# Exploring a nanobody interface with a bacterial phosphotransferase

Target, a bacterial phosphotransferase: MIMQENANVHAPDRCIFLVTGIMASGKSTVAQLLAEKLNRGVHLRGDSFRRMIVNGREEYMPEPSEEAIRQLWLRYKITASTADTFFEEGFNVVVQDVVIGPFLGEFVEMIQNRPLYVVVLTPNEKAVEEREASRPKTGYGAWTISHLNKILQTETPKLGMWIDSSEQTPQETVEEILLSVKKPEFGKIPNSGNQIV

Starting nanobody, numbered sequentially: QVQLQESGGGLVQAGGSLRLSCAASGSGVEFGIMGWYRQAPGKEREFVATIGRAGYTQYADSVKGRFTISRDNAKNTVYLQMNSLKPEDTAVYYCAVFLLRHLTNSEENLYWGQGTQVTVSS

Backbone model:
Amino acid sequence: MIMQENANVHAPDRCIFLVTGIMASGKSTVAQLLAEKLNRGVHLRGDSFRRMIVNGREEYMPEPSEEAIRQLWLRYKITASTADTFFEEGFNVVVQDVVIGPFLGEFVEMIQNRPLYVVVLTPNEKAVEEREASRPKTGYGAWTISHLNKILQTETPKLGMWIDSSEQTPQETVEEILLSVKKPEFGKIPNSGNQIV
Amino acid sequence: QVQLQESGGGLVQAGGSLRLSCAASGSGVEFGIMGWYRQAPGKEREFVATIGRAGYTQYADSVKGRFTISRDNAKNTVYLQMNSLKPEDTAVYYCAVFLLRHLTNSEENLYWGQGTQVTVSS
Repeated sequence: MIMQENANVHAPDRCIFLVTGIMASGKSTVAQLLAEKLNRGVHLRGDSFRRMIVNGREEYMPEPSEEAIRQLWLRYKITASTADTFFEEGFNVVVQDVVIGPFLGEFVEMIQNRPLYVVVLTPNEKAVEEREASRPKTGYGAWTISHLNKILQTETPKLGMWIDSSEQTPQETVEEILLSVKKPEFGKIPNSGNQIV
Repeated sequence: QVQLQESGGGLVQAGGSLRLSCAASGSGVEFGIMGWYRQAPGKEREFVATIGRAGYTQYADSVKGRFTISRDNAKNTVYLQMNSLKPEDTAVYYCAVFLLRHLTNSEENLYWGQGTQVTVSS
């Protein structure tokens, strides 16, 4: 059977999603399920690039060293470049990472291709606490849910779709995302306005 | 120690243009968010515009379309091109740098220049 090349022109053929939020907000599950529903979908985990640094890794802590800041910036730069590369090769990309505070605006500026949809998961602190309590307390120790939620709520630019997933299953969250992108006015990030001279 | 050196203020007629510059030096400024705030007599200091290292910009509604913020990362210098100036834009303009070093202690990460006067005559 020869495929009908024009049969599906109304479906989004290429887009990039960023699924972000604080730790334990359900980002990984939502990103995976979303990518599985996209034609030629990629789940791009930014945390993978952090883990590639096997010696000399410096974690971004509440009081980070300059090197920790540099490595976080490097992680975002590589992630954005990788997302652009998959997109240019005809894939739909779901980028998943913790990108909050002033870093959200910087990260969307690093991604050059459009359309880009930003999804910020904002389950309430009680829901996050309950999800976190079922996990071992490792690696989280310098950050509290309250600290991260304060950064998210007060220092993060209001870009994209902000979804309160407190009472949602991951499937319900993905359905909301997919419904919202059918409305051209929601969640869409404008073209990069790079003002670097 | 962070140092900010501002220039470019002055007196201009309504409808005119000015360009402000601010050079930043010190530990951490490379990754900082740079911007401009202003304070008119008898009023609180208000946000004008910011720009991050990757070029993400934000503007106060009152200046959108008239002001353009840009930065030169090699010089750690931020610029504010102010066009179509109005008497309401008269204020002391302060350069600001927000370091990303201590997100949880935001006030300790914020540094201010000495300010430069912009006066727009009617």

Nothing here is measured; every structure and outcome is a computed prediction.

## Mutant 1

Q: What verdict would you give p.Ile33Val/p.Gly52Lys/p.Arg53Val/p.Ala54Phe for binding the target?

A: Very unfavourable; predicted binding drops sharply, and no reliable pose emerges. In the starting binder, CDR1's Ile33 rests on target Pro102, while CDR2's Gly52, Arg53 and Ala54 lie by target Glu106. Ala54 also fits against target Trp73 and Met110, so lysine and phenylalanine may overfill this space.

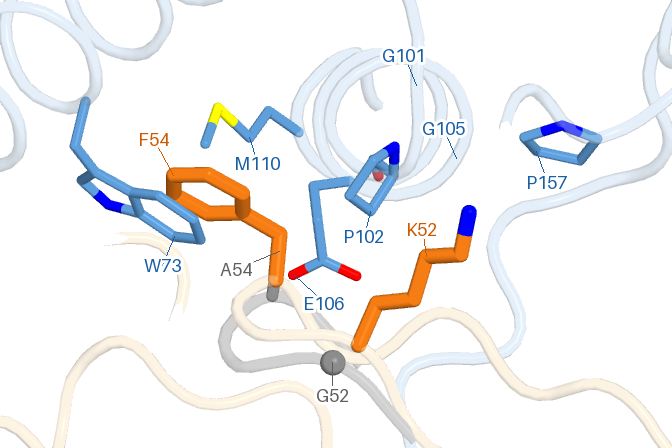
Binder p.Ala54Phe/p.Gly52Lys overlaid on the earlier pose near target Trp73, Glu106 and Met110, with old side chains gray, new ones orange and target residues blue. Throughout, dashed lines are the polar contacts of just the one model drawn; a bond that most other predictions lack is treated as absent in the text.

## Mutant 2

Q: Is p.Phe31Tyr/p.Leu100Arg tolerated without loss of affinity?

A: Yes, and predicted affinity even improves, making this the running best. In CDR1, Tyr31 keeps phenylalanine's contacts with target Ile69, Arg70 and Trp73. In CDR3, Leu100 touched target Tyr60, Pro102 and Phe103; arginine instead meets target Pro64 and forms a salt bridge with Glu155. That charge pairing may help, though neither change is tested alone.

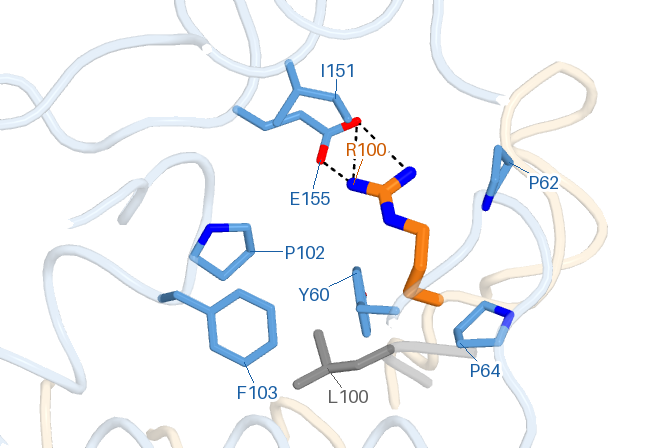
Binder p.Leu100Arg near target Pro64 and Glu155.

## Mutant 3

Q: Would p.Gly28Ser/p.Tyr56Trp/p.Arg101Ser/p.His102Phe make the binder better?

A: Probably not; it looks far worse, with no dependable pose. CDR1's Gly28 had a backbone hydrogen bond to target Glu66, and CDR3's Arg101 and His102 only grazed the target. CDR2's Tyr56 covered target Gly105, Glu106, Glu109, Pro157 and Leu159, where tryptophan may be too large.

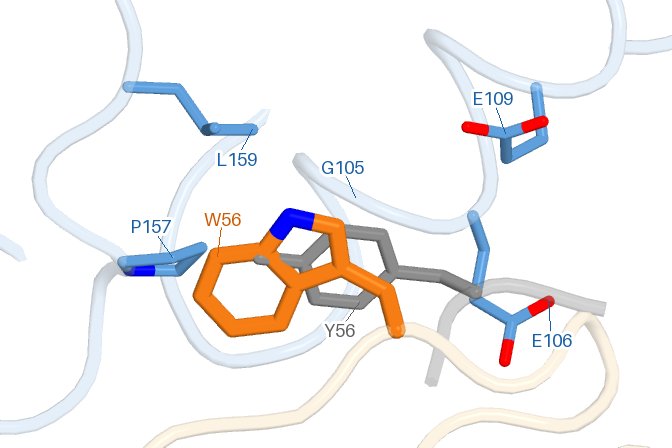
Binder p.Tyr56Trp near target Glu106, Glu109 and Pro157.

## Mutant 4

Q: Claim: p.Tyr31Val/p.Ala54Asp and the running best bind about equally. True or false?

A: False; the mutant is predicted to bind far worse, and its placement is uncertain. Valine lacks the broad ring that binder Tyr31 laid against the target's helix. Aspartate at binder position 54 would bring negative charge beside target Glu106, plausibly causing repulsion.

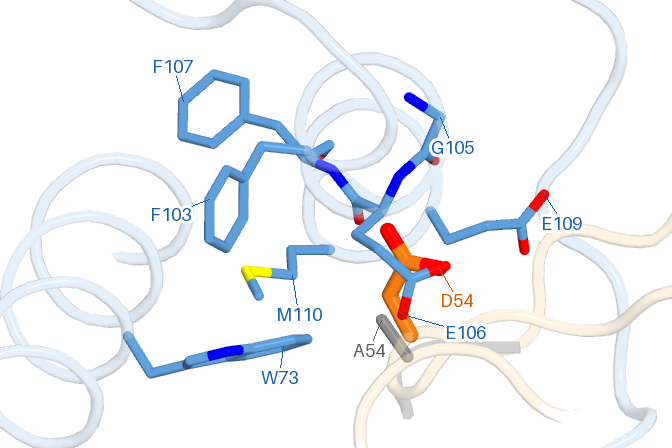
Binder p.Ala54Asp overlaid on the earlier pose near target Trp73 and Glu106.

## Mutant 5

Q: Is p.Gly28Ile/p.Phe98Tyr/p.Arg100Pro/p.Asn105Ile predicted to be the better binder here?

A: Yes, predicted better, and it becomes the running best. Binder Ile28 trades glycine's backbone hydrogen bond for packing against target Glu66. In CDR3, Tyr98 settles onto target Pro102, which phenylalanine only brushed.

Binder Pro100 gives up the salt bridge but packs against target Ile69 and Phe103, with a backbone hydrogen bond to Tyr60. Where asparagine had no lasting contact, binder Ile105 meets target Pro102 and bonds through its backbone to Glu155. Added nonpolar contact may explain the gain, which belongs to the changes together.

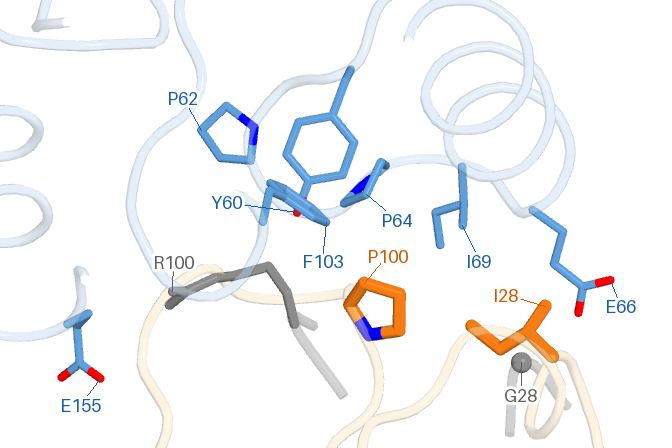
Binder p.Arg100Pro/p.Gly28Ile near target Tyr60, Glu66, Ile69 and Phe103.

## Mutant 6

Q: What verdict would you give p.Arg101Leu/p.Ile105Pro?

A: Unfavourable; predicted binding goes down. Binder position 101 stays peripheral with either side chain. Binder Pro105 touches target Glu155 but loses Pro102 and the backbone hydrogen bond, which proline cannot donate. Binder Tyr98 and Pro100 also lose packing, suggesting a disturbed CDR3.

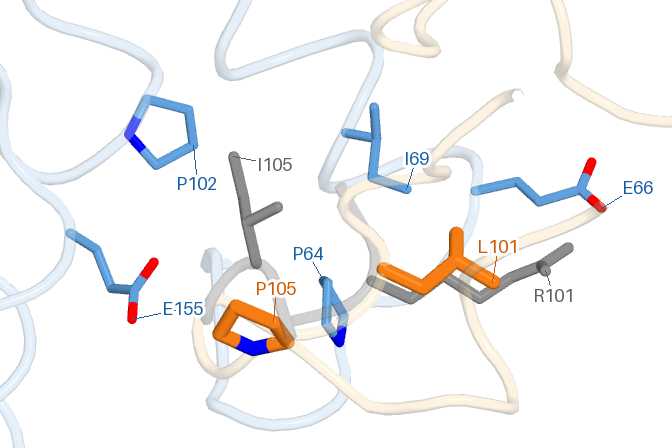
Binder p.Arg101Leu/p.Ile105Pro near target Pro64, Pro102 and Glu155.

## Mutant 7

Q: Is p.Gly55Arg/p.Tyr98Arg tolerated without loss of affinity?

A: No, predicted affinity is lost. Binder Arg98 abandons tyrosine's contact with target Pro102. In CDR2, Arg55 only skims the target, as glycine did, but binder Ile51, Thr57 and framework Arg71 lose contacts with target Gln195. The added bulk may displace the target's tail.

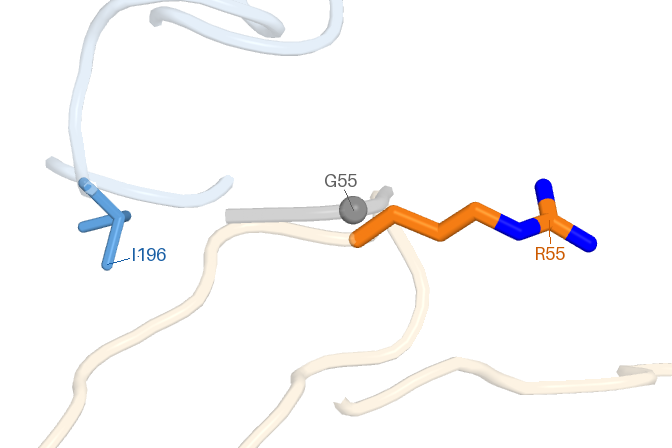
Binder p.Gly55Arg near target Ile196.

## Mutant 8

Q: Would p.Ile28Gly/p.Tyr98Arg make the binder better?

A: Probably not; it looks far worse. Binder Gly28 regains its backbone hydrogen bond to target Glu66 but gives up isoleucine's packing. Binder Arg98 again misses target Pro102, and Pro100, Thr104 and Ile105 each lose a contact. Tyrosine's ring may help support CDR3.

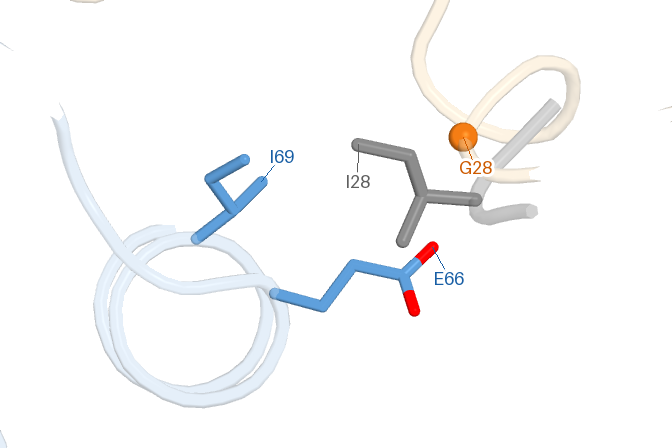
Binder p.Ile28Gly near target Glu66 and Ile69.

## Mutant 9

Q: Claim: p.Arg53Glu/p.Tyr98Ile and the running best bind about equally. True or false?

A: False; the mutant is predicted to bind worse. Binder Arg53 packed against target Trp73. Glutamate hydrogen-bonds to it instead and forms a salt bridge with target Lys77, but sits near negatively charged Glu106. Binder Ile98 loses target Pro102, and Ala54 loses Trp73. Repulsion and lost packing may outweigh the new bonds.

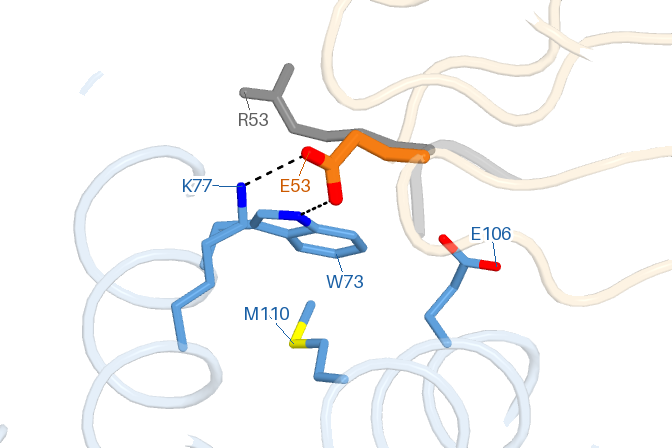
Binder p.Arg53Glu near target Trp73, Lys77 and Glu106.

## Mutant 10

Q: Is p.Arg53Glu/p.Gly55Tyr/p.Leu103Thr/p.Ile105Thr predicted to be the better binder here?

A: No, predicted far worse. Binder Glu53 repeats its mixed charge contacts, while Tyr55 reaches target Asn194 and Thr57 loses target Gln195. CDR3's Leu103 nestled among target Tyr60, Phe103, Trp143 and Ile151. Smaller, polar threonine loses all of that, and binder Thr105 makes no lasting contact. Emptying this hydrophobic patch is probably costly.

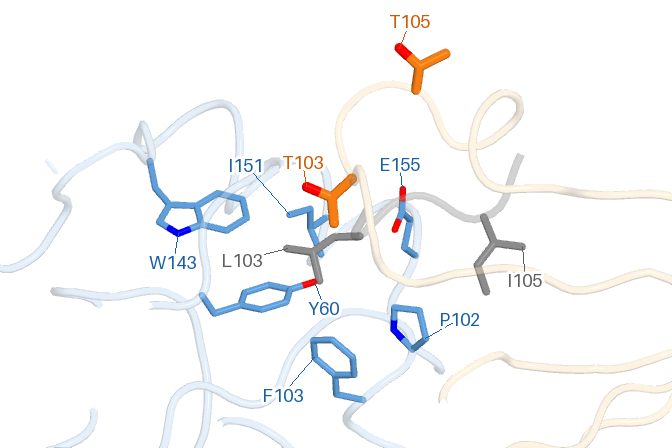
Binder p.Leu103Thr/p.Ile105Thr near target Tyr60, Phe103, Trp143 and Ile151.

## Mutant 11

Q: What verdict would you give p.Ile51Ser/p.Gly55Leu?

A: Very unfavourable; predicted binding falls steeply. In CDR2, serine loses Ile51's packing against target Gln195, and Leu55 adds only glancing contact. Binder Thr57 and Arg71 also lose contacts with the target's tail. All three replacements of binder Gly55 accompany such losses, suggesting little room there.

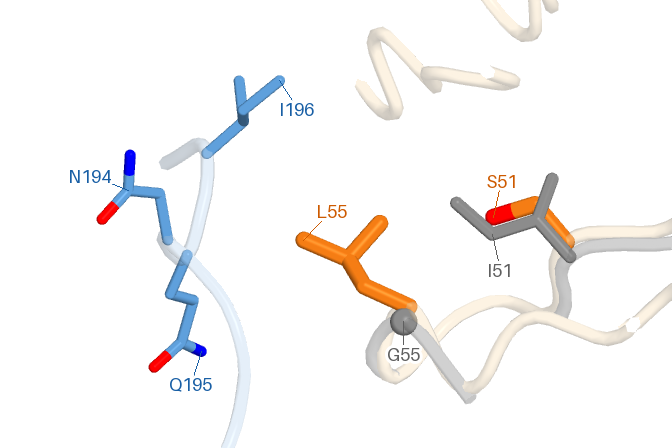
Binder p.Gly55Leu/p.Ile51Ser near target Asn194, Gln195 and Ile196.

## Mutant 12

Q: Is p.Arg53Phe/p.Tyr56Gln tolerated without loss of affinity?

A: No, much predicted affinity is lost, and the pose shifts. Binder Phe53 meets target Met110 instead of Trp73 and Glu106. Binder Gln56 still reaches target Glu106 and Glu109 but loses Gly105, Pro157 and Leu159. A flexible amide seems a poor substitute for tyrosine's flat ring.

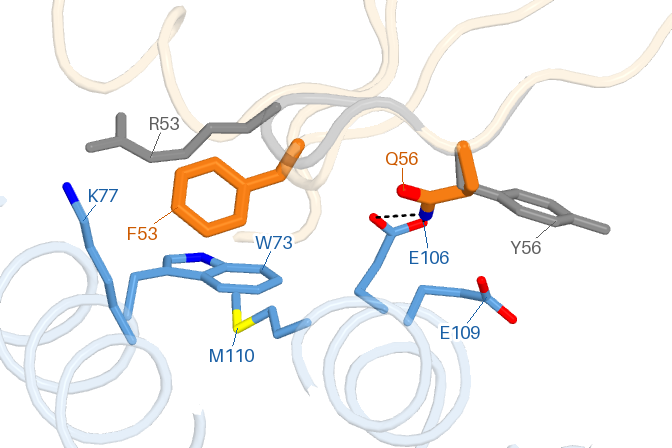
Binder p.Tyr56Gln/p.Arg53Phe near target Trp73, Glu106 and Met110, with the old binder overlaid on the new pose.

## Mutant 13

Q: Would p.Tyr31Asp/p.Ile33Val/p.Gly52Leu/p.Pro100Glu make the binder better?

A: Probably not; it looks far worse and yields no trustworthy pose. Acidic side chains replace binder Tyr31 and Pro100, both of which packed against hydrophobic target Ile69. Binder Ile33 and Gly52 had little contact, though leucine could crowd CDR2. The causes cannot be separated.

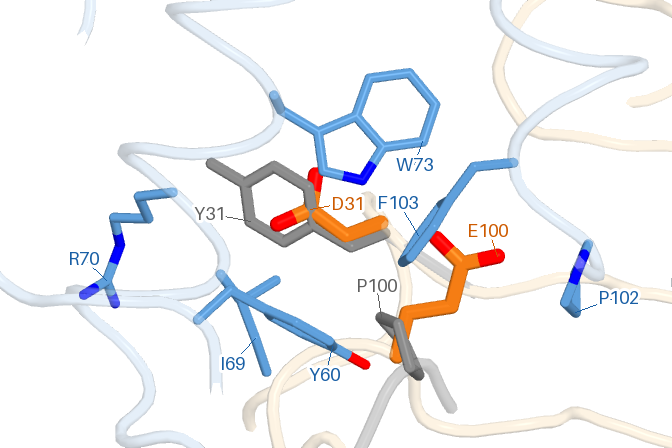
Binder p.Pro100Glu/p.Tyr31Asp overlaid on the earlier pose near target Ile69, Trp73 and Phe103.

## Mutant 14

Q: Claim: p.Ser27Ala/p.Tyr31Phe/p.Gly52Pro/p.Gln58Glu and the running best bind about equally. True or false?

A: False; predicted binding is far worse, with the pose unresolved. Alanine removes the hydroxyl of CDR1's Ser27, which hydrogen-bonded to target Glu66. Binder Phe31 packed well originally, and CDR2's Gln58 only brushed target Pro157. Suspicion falls on binder Gly52, since every mutant replacing it lacks a reliable pose.

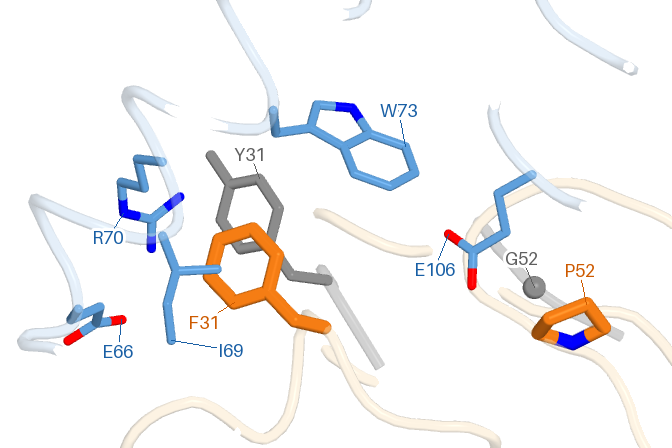
Binder p.Tyr31Phe/p.Gly52Pro near target Ile69, Trp73 and Glu106.

## Mutant 15

Q: Is p.Ser27Tyr/p.Thr57Ile predicted to be the better binder here?

A: No, predicted worse. Binder Tyr27 replaces serine's hydrogen bond to target Glu66 with packing, while CDR2's Ile57 keeps threonine's contact with target Gln195. The lost bond may matter, but contacts elsewhere are both gained and lost, leaving the cause unclear.

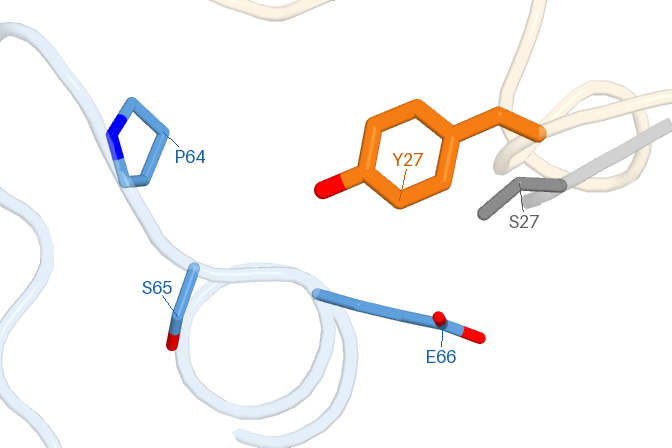
Binder p.Ser27Tyr near target Glu66.

## Mutant 16

Q: What verdict would you give p.Tyr98Asn/p.Ile105Pro?

A: Unfavourable; predicted binding goes down. Neither new residue holds a lasting contact, so both lose target Pro102, and the backbone hydrogen bond to target Glu155 disappears. Binder Pro100 also leaves target Phe103, again suggesting that these CDR3 contacts depend on one another.

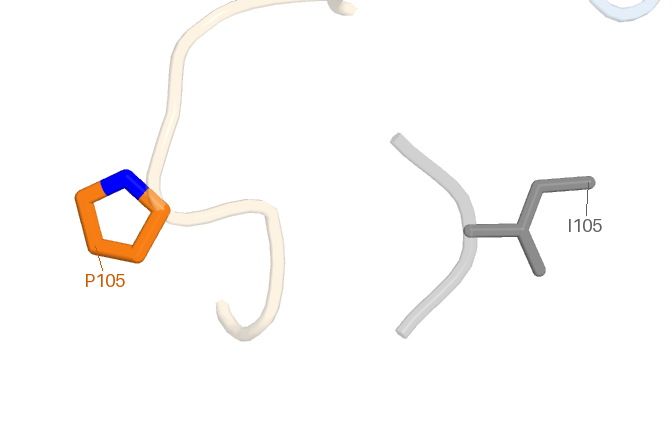
Binder p.Ile105Pro, with the old binder overlaid on the new pose.

## The overall best design

Mutant 5 is the overall best, carrying p.Gly28Ile/p.Phe31Tyr/p.Phe98Tyr/p.Leu100Pro/p.Asn105Ile relative to the start. It is predicted to bind far better than the starting nanobody, with a confidently modelled interface.

Final sequence: QVQLQESGGGLVQAGGSLRLSCAASGSIVEYGIMGWYRQAPGKEREFVATIGRAGYTQYADSVKGRFTISRDNAKNTVYLQMNSLKPEDTAVYYCAVYLPRHLTISEENLYWGQGTQVTVSS

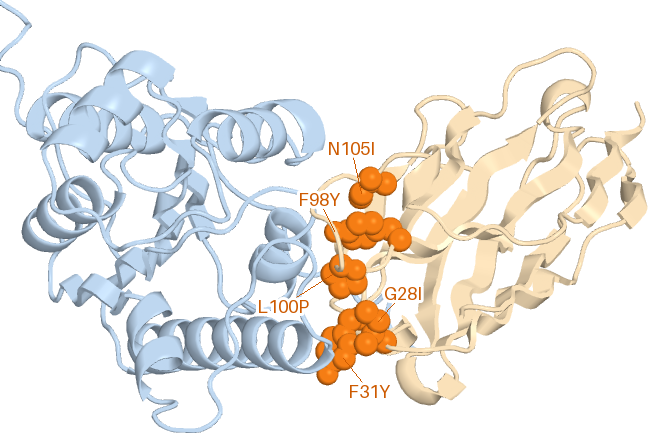
The whole final complex, with the target pale blue, the binder pale orange and side chains that differ from the start as orange spheres.

## What this target wants

Every mutant combines changes, so preferences at single positions are inferences.

In CDR1, the predictions favour a hydrogen-bonding Ser27 and a nonpolar Ile28 beside target Glu66, with an aromatic ring at 31 against target Ile69, Arg70 and Trp73.

In CDR2, they favour glycine at 52 and 55, Arg53 against target Trp73, a small Ala54 beside target Glu106, and tyrosine's ring at 56. Binder Ile51, Thr57 and framework Arg71 hold the target's tail around Gln195.

In CDR3, they favour largely hydrophobic packing: Tyr98 and Ile105 on target Pro102, Pro100 against target Ile69 and Phe103, and Leu103 among target Tyr60, Phe103, Trp143 and Ile151.

They disfavour added bulk at binder positions 52, 54 and 55, acidic side chains near target Glu106, proline at binder position 105, and giving up close packing for polar or charged replacements.